Designing a nanobody against a Vibrio rumoiensis GST N-terminal domain

A tryptophan on a strand of the target marks this binding site, next to a helix carrying aspartates, alanines and a tyrosine. The target is a GST N-terminal domain-containing protein from Vibrio rumoiensis, possibly just one domain of it, and the binder is a nanobody. All structures and binding outcomes here are computed predictions, and none has been measured.

Target sequence: MQQCLYRAHWFKEHQNLNNSHSKEIPMANAKTEGLALYHFETCPYCQKVRRTMSELGLDIELRETRQNPAFREEQLAGGGKGQVPCLRIEKNGTVTWMYESDAIIDYLKAL

Starting nanobody: QVQLQESGGGLVQAGGSLRLSCVASGRLPEDSLMVWFRQAPGKERKFVAAIRPEKPIYAESVKGRFTISRDNAKNTVHLQMNSLKPEDTAVYYCHSVEDGSSKAYWGKGTQVTVSS

In silico complex, binder last:
């Protein structure tokens, strides 16, 4: 179970912790705030991006599009394409969609 | 603090060309990532092209038509846009991300309108 907070103008969110794997101290930091990766586990390009995230120690929300059709619908509506990987960037109330695994990797390395 | 300013937008007929420039008010670190995004009416911002020193990457919809380039001596990034189509109509934004500092900057945008 995972709990997400969402801002008021985006307030369509709806809910948690916690269990034995829950963290006492959040590991998120300012450079990854507002980032979400649209992916599915077996996609090779998605694996490349996730490996980069692990190597850089970046904790970015993962939105799995095959197992959760709502995430696929979000991606199509906002980004215009169902291709993965896709990075959603929300900063200062502005949402930006970035496709192309190599572009995403360069963006993450610049953080 | 860096301020980014785009220029070179305008009205052009389909098939035409425009060259956008983005000038930074401060020094752009050589290892910074420079990105162009665009926002069409009623849509969210979408990636167009990125350049880290000497390695450009493009969105599929612009490959072969757009060229990003960078002149660190002039603190300038360019986007050469050829073979323009009506779907390229958007506000184009320059964006920079400083390596390792979490500092990111946005320009105010320049309008590109491609008429059929």
């Amino acid at each position: 179970m995972q709990q997400c907070l969402y801002r008021a103008h985006w307030f369509k969110e709806h809910q948690n912790l916690n269990n034995s794997h829950s963290k006492e101290i959040p590991m998120a930091n300012a450079k990854t705030e507002g980032l979400a990766l649209y992916h599915f586990e077996t996609c090779p390009y998605c694996q490349k991006v996730r490996r980069t995230m692990s190597e850089l120690g970046l904790d970015i929300e993962l939105r799995e599009t095959r197992q959760n059709p709502a995430f696929r619908e979000e991606q199509l509506a906002g980004g215009g394409k169902g291709q993965v990987p896709c990075l959603r960037i929300e900063k200062n109330g502005t949402v930006t969609w970035m496709y192309e695994s190599d572009a995403i990797i360069d963006y993450l390395k610049a953080l | 603090q860096v301020q980014l300013q785009e220029s070179g937008g305008g009205l052009v007929q389909a098939g035409g060309s425009l060259r956008l420039s983005c000038v930074a008010s401060g020094r752009l670190p050589e290892d910074s990532l420079m990105v162009w995004f665009r926002q069409a009416p009623g849509k969210e911002r979408k990636f167009v092209a990125a350049i880290r020193p000497e390695k450009p990457i493009y969105a599929e919809s612009v490959k072969g038509r757009f060229t990003i380039s960078r002149d660190n001596a002039k603190n300038t990034v360019h986007l050469q846009m050829n073979s323009l189509k009506p779907e390229d109509t958007a506000v184009y934004y320059c964006h920079s991300v400083e390596d390792g500092s979490s500092k990111a900057y946005w320009g105010k945008g320049t309008q590109v309108t491609v008429s059929s």

Numbering is sequential along each chain, rather than by an antibody scheme. Every mutation is in the binder, and each variant is compared with the reference, the best design so far.

In the starting model, the binder's framework lies along the target strand. Binder R45 and F47 form backbone hydrogen bonds with target W97, and binder F37 rests on target T96 and M98. The binder's CDR loops meet the helix.

What does I57V do? Binder I57, in CDR2, rests against target D102 and A103 on the helix.

Result: The modelled interface deteriorates, and the variant has no reliable pose. Valine is one carbon shorter, so it may give up packing while offering nothing polar to the nearby aspartates.

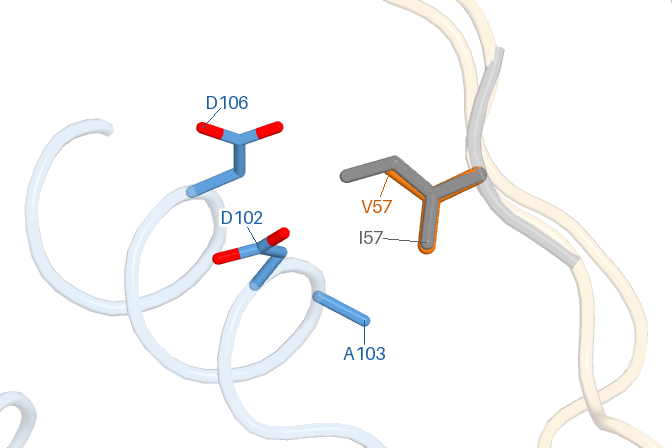
I57V near target D102, A103 and D106, with the old side chain in gray, the new one in orange and the target's residues in blue. In every panel, a dashed line is a polar contact in that particular model; a bond that most other predictions lack is treated as absent in the text.

How does I57K/D99L fare? It replaces the same isoleucine, along with CDR3's D99, which only grazes target K109 and A110.

Result: This is a predicted loss, with no dependable placement of the binder. Lysine's charge might seem to suit the aspartates, but its length may not fit, and the two mutations cannot be judged separately.

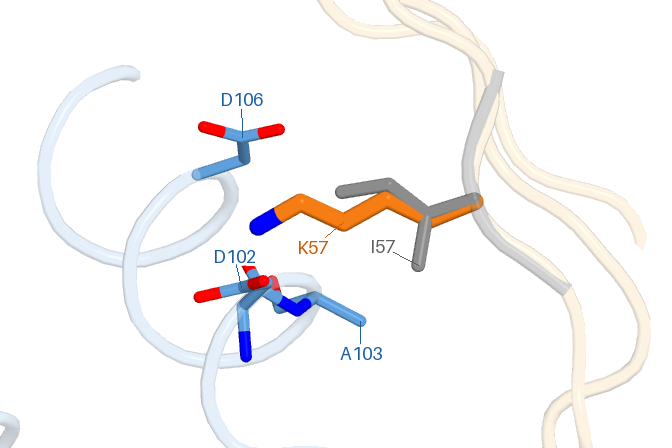
I57K overlaid on the reference pose, beside target D102, A103 and D106.

What follows from L33G/R52H? L33, in CDR1, lies on target D106, Y107 and A110, while CDR2's R52 brushes target D106, K109 and A110.

Result: The variant is inferior by the score, and its pose is uncertain. Glycine removes a whole side chain from the helix face, a likely cost, though histidine may contribute too.

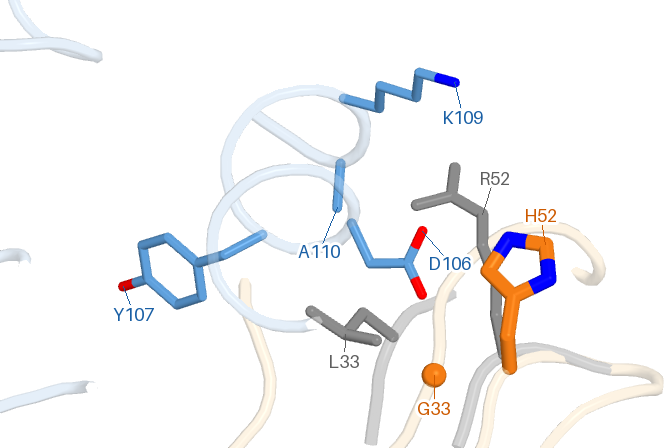
L33G/R52H overlaid on the reference pose, with target D106, Y107, K109 and A110.

What is the effect of G100Y? Binder G100, in CDR3, makes only light contact with target A110 and L111 at the helix's end.

Result: The modelled interaction gets weaker, and no convincing pose emerges. The loop may lack room for a ring, or may need glycine's flexible backbone.

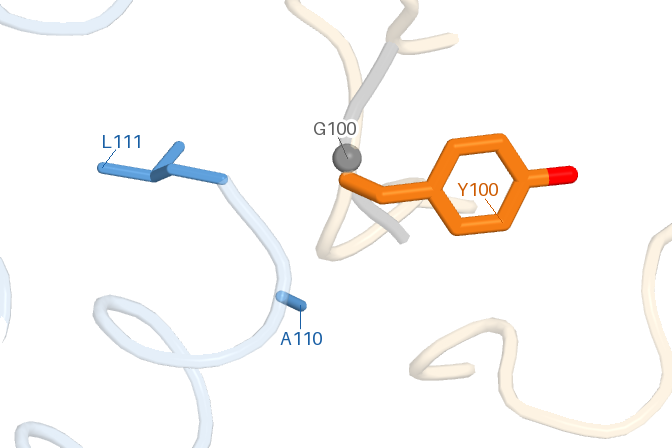
G100Y overlaid on the reference pose, near target A110 and L111.

What does I57N do? It puts an amide in place of the isoleucine resting on target D102 and A103.

Result: The modelled interface improves greatly, and this variant becomes the reference. N57 keeps both contacts and adds a hydrogen bond to target D106. A compact polar group probably suits this acidic patch better than a hydrocarbon does.

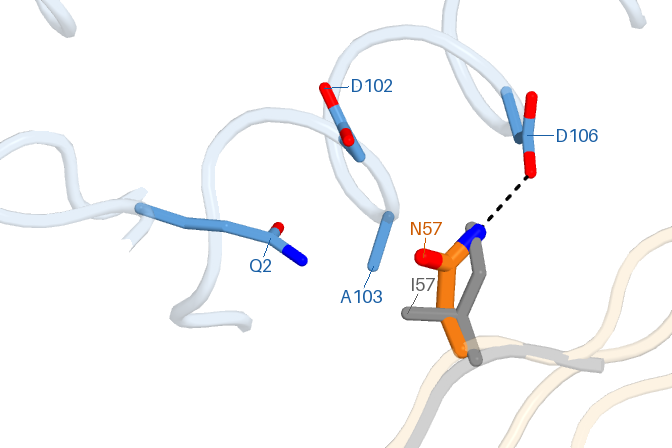
I57N with target Q2, D102, A103 and D106.

How does G100N compare? In the new reference, binder G100 forms a backbone-to-backbone hydrogen bond with target A110.

Result: The predicted loss is large. N100 holds no consistent contact with the target, which suggests that adding a side chain disturbs the loop shape needed for that bond.

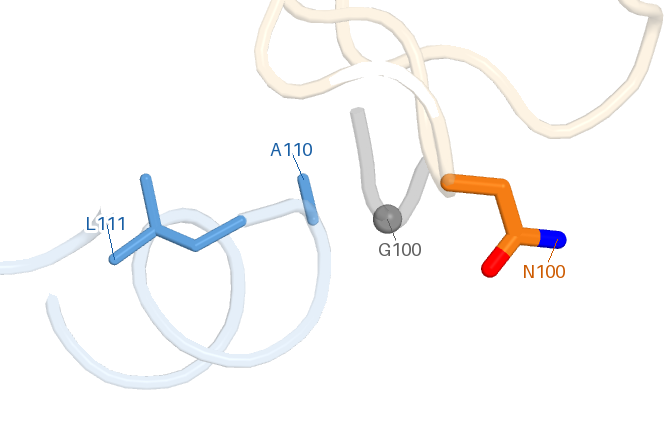
G100N near target A110 and L111.

What happens with L33N/N57K? Binder L33 covers target D106, Y107 and A110, and binder N57 touches target D102 and A103 while bonding to D106.

Result: The modelled interaction gets much weaker, leaving no trustworthy pose. Either mutation could be responsible, since one puts a polar group against a tyrosine and an alanine and the other swaps a short amide for a long, charged chain.

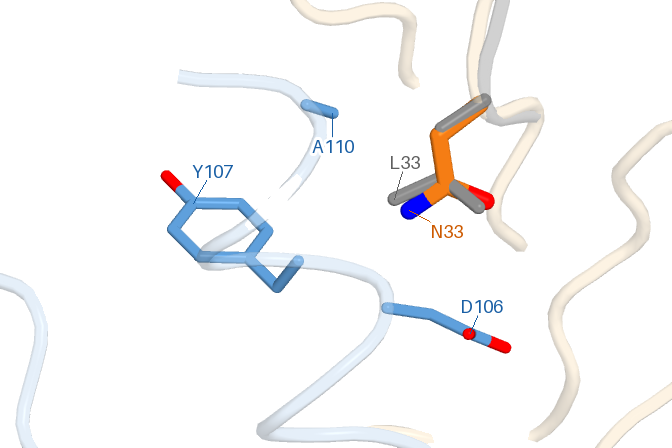
L33N overlaid on the reference pose, against target D106, Y107 and A110.

What about Y58N? Binder Y58, in CDR2, has just a glancing contact with target E100.

Result: By the score this variant is far inferior, and it cannot be placed reliably. So faint a contact does not explain the outcome. The tyrosine may instead support the nanobody's own structure.

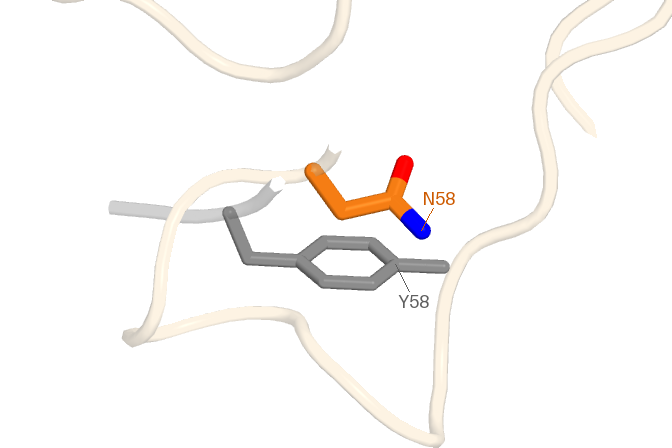
Y58N, with no target residue close enough to be drawn.

How does L33I/H95S fare? Binder L33 sits on target D106, Y107 and A110, and H95, in CDR3, skims target Y107.

Result: The modelled interface deteriorates sharply, with no settled pose. Isoleucine is as hydrophobic as leucine but branches nearer the backbone, so shape may matter. Shrinking H95 could equally leave a gap.

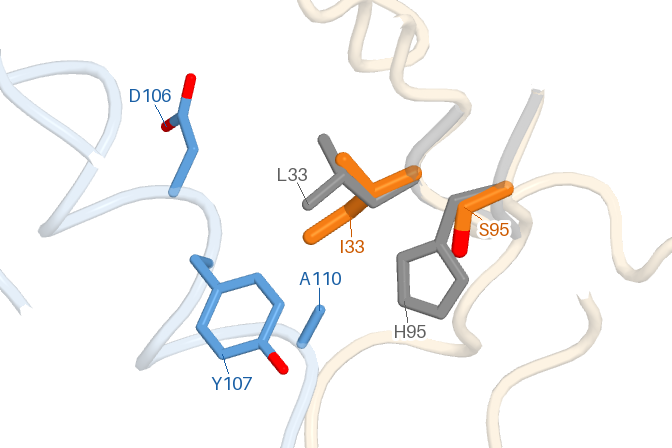
L33I/H95S overlaid on the reference pose, with target D106, Y107 and A110.

What does G100V/S101G do? Binder G100 has its backbone bond to target A110, whereas its neighbor S101 has no regular contact with the target.

Result: The pair brings a large predicted loss. Neither new residue stays in touch with the target, and a glycine one position along does not appear to substitute for G100.

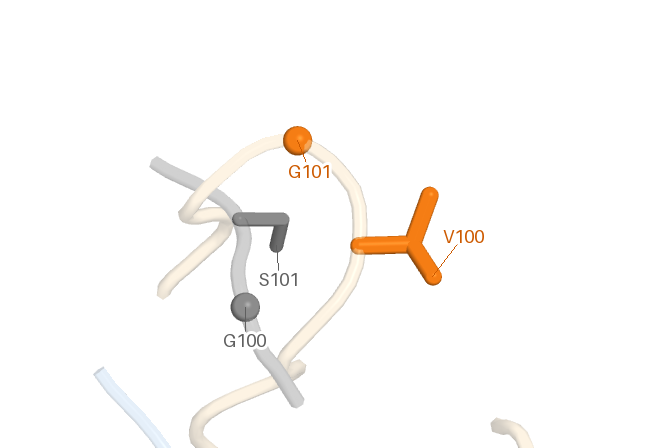
G100V/S101G, with the old binder overlaid on the new pose and no target residue close enough to be drawn.

And G100T? Here threonine replaces the glycine whose backbone bonds to target A110.

Result: The variant is far inferior by the score and lacks a credible pose. Aromatic, aliphatic and polar replacements have all scored below glycine, pointing to a need for its small size or backbone freedom.

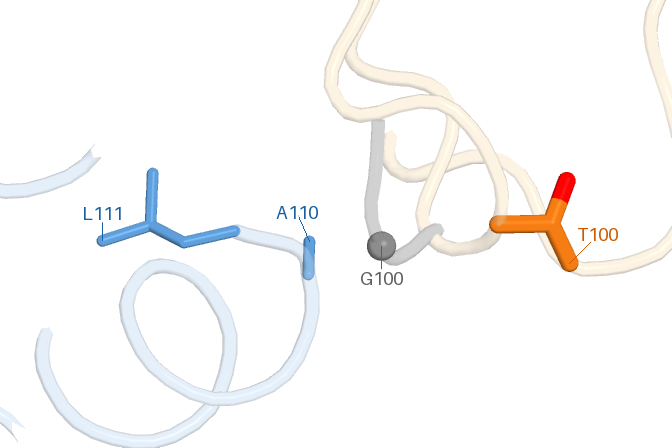
G100T overlaid on the reference pose, near target A110 and L111.

What comes of N57L/A59L? Binder N57 contacts target D102, A103 and D106, and A59, also in CDR2, lightly touches target E100.

Result: The modelled interaction becomes much weaker. The binder takes a different pose, with L57 on target P44, Y45 and K48 and L59 making no lasting contact. Two added leucines may suit the original polar surface poorly.

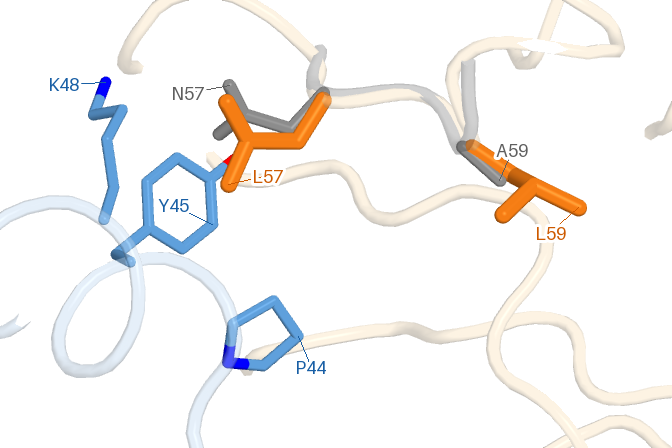
N57L/A59L, with the old binder overlaid on the new pose, near target P44, Y45 and K48.

How does N57T/D99S compare? Binder N57 rests on target D102 and A103 and bonds to D106, while binder D99 grazes target K109 and A110.

Result: The modelled interface is essentially unchanged, and the reference stays. T57 keeps the packing without the hydrogen bond, and S99 grazes the same residues as before. Unless serine compensates, being small and polar may matter more at position 57 than that particular bond.

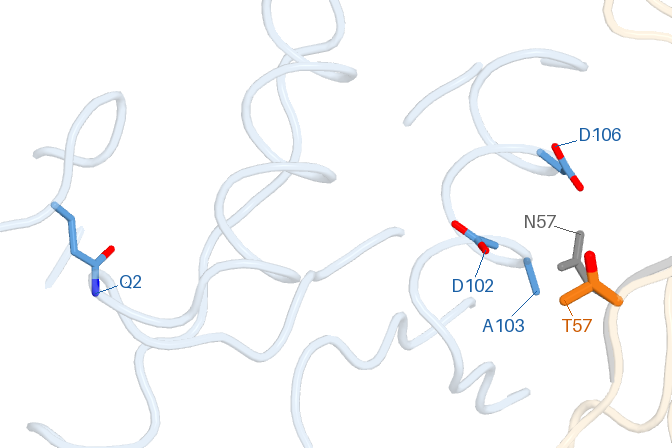
N57T with target Q2, D102, A103 and D106.

What does R52K/V97L do? In the reference, binder R52 leans on target D106, and CDR3's V97 on target A110.

Result: A large predicted gain makes this the new reference, with both mutations carried forward. K52 still meets target D106, while L97 reaches target Y107 as well as A110. Leucine's extra length plausibly covers this hydrophobic patch better, though lysine may share the credit.

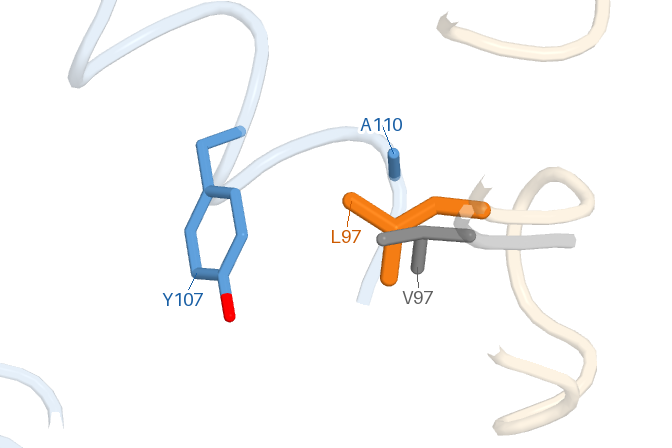
V97L beside target Y107 and A110.

What happens with V35I/E98G? Binder V35, in CDR1, just reaches target M98, and binder E98, in CDR3, brushes target A110.

Result: The modelled interaction gets stronger, and both mutations join the reference. I35 packs against target M98 and Y107, G98 still brushes target A110, and binder F47 loses a contact with target E100. Isoleucine may fill space between strand and helix, but the effect of removing glutamate is not isolated.

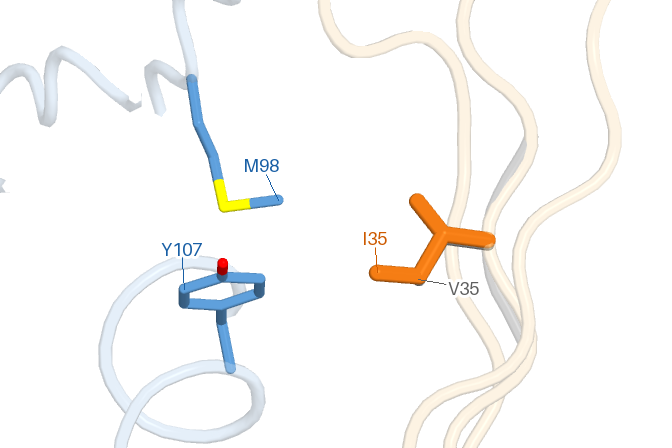
V35I with target M98 and Y107.

How does L97N/G98Y fare? Binder L97 lies against target Y107 and A110, and binder G98 touches target A110 only lightly.

Result: The modelled interface deteriorates greatly, so the reference stays. N97 merely skims target Y107, A110 and L111, and Y98 finds no stable contact, although binder R45 gains one with target T94. Lost hydrophobic packing is a likely cause, and tyrosine may also disturb the loop.

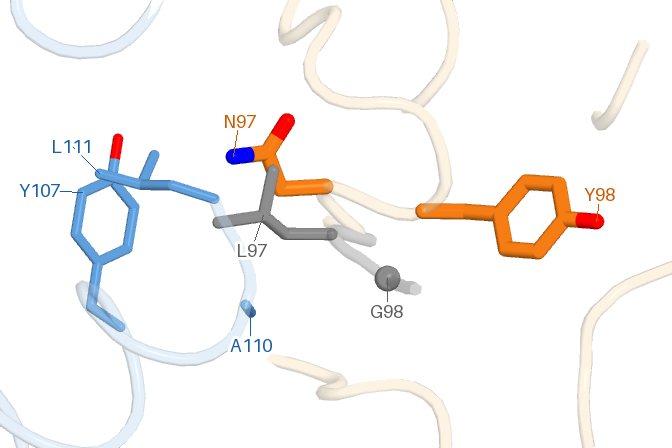
L97N/G98Y near target Y107, A110 and L111.

The best design overall is V35I/R52K/I57N/V97L/E98G. It is far superior to the start by the score, and its interface is predicted with confidence.

Final nanobody: QVQLQESGGGLVQAGGSLRLSCVASGRLPEDSLMIWFRQAPGKERKFVAAIKPEKPNYAESVKGRFTISRDNAKNTVHLQMNSLKPEDTAVYYCHSLGDGSSKAYWGKGTQVTVSS

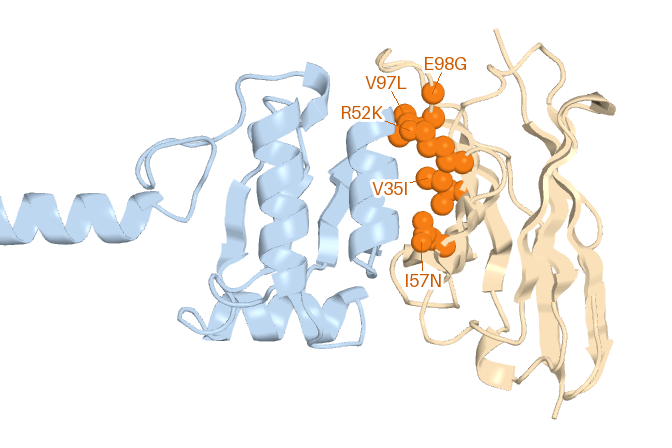
The final complex, with the target in pale blue, the binder in pale orange and the side chains that differ from the start as orange spheres.

The predictions favor a binder that holds both strand and helix. On the strand, binder R45 and F47 supply backbone hydrogen bonds, E44 bonds to target W97, and F37 and F47 cover target M98. These positions were never varied, so their best side chains are unknown. Around target M98, Y107 and A110, the models prefer hydrophobic side chains at binder L33, I35 and L97, although each position was changed only alongside another.

Beside target D102, A103 and D106, the predictions favor a small polar residue at binder position 57, asparagine or perhaps threonine. They also favor keeping binder Y58, and G100 with its backbone bond to target A110. Binder K52 and G98 come with predicted gains, but their own contributions are unresolved. The choices to avoid, on this computed evidence, are hydrophobic or long charged residues at 57, tiny or polar ones at 33 and 97, and a side chain at 100.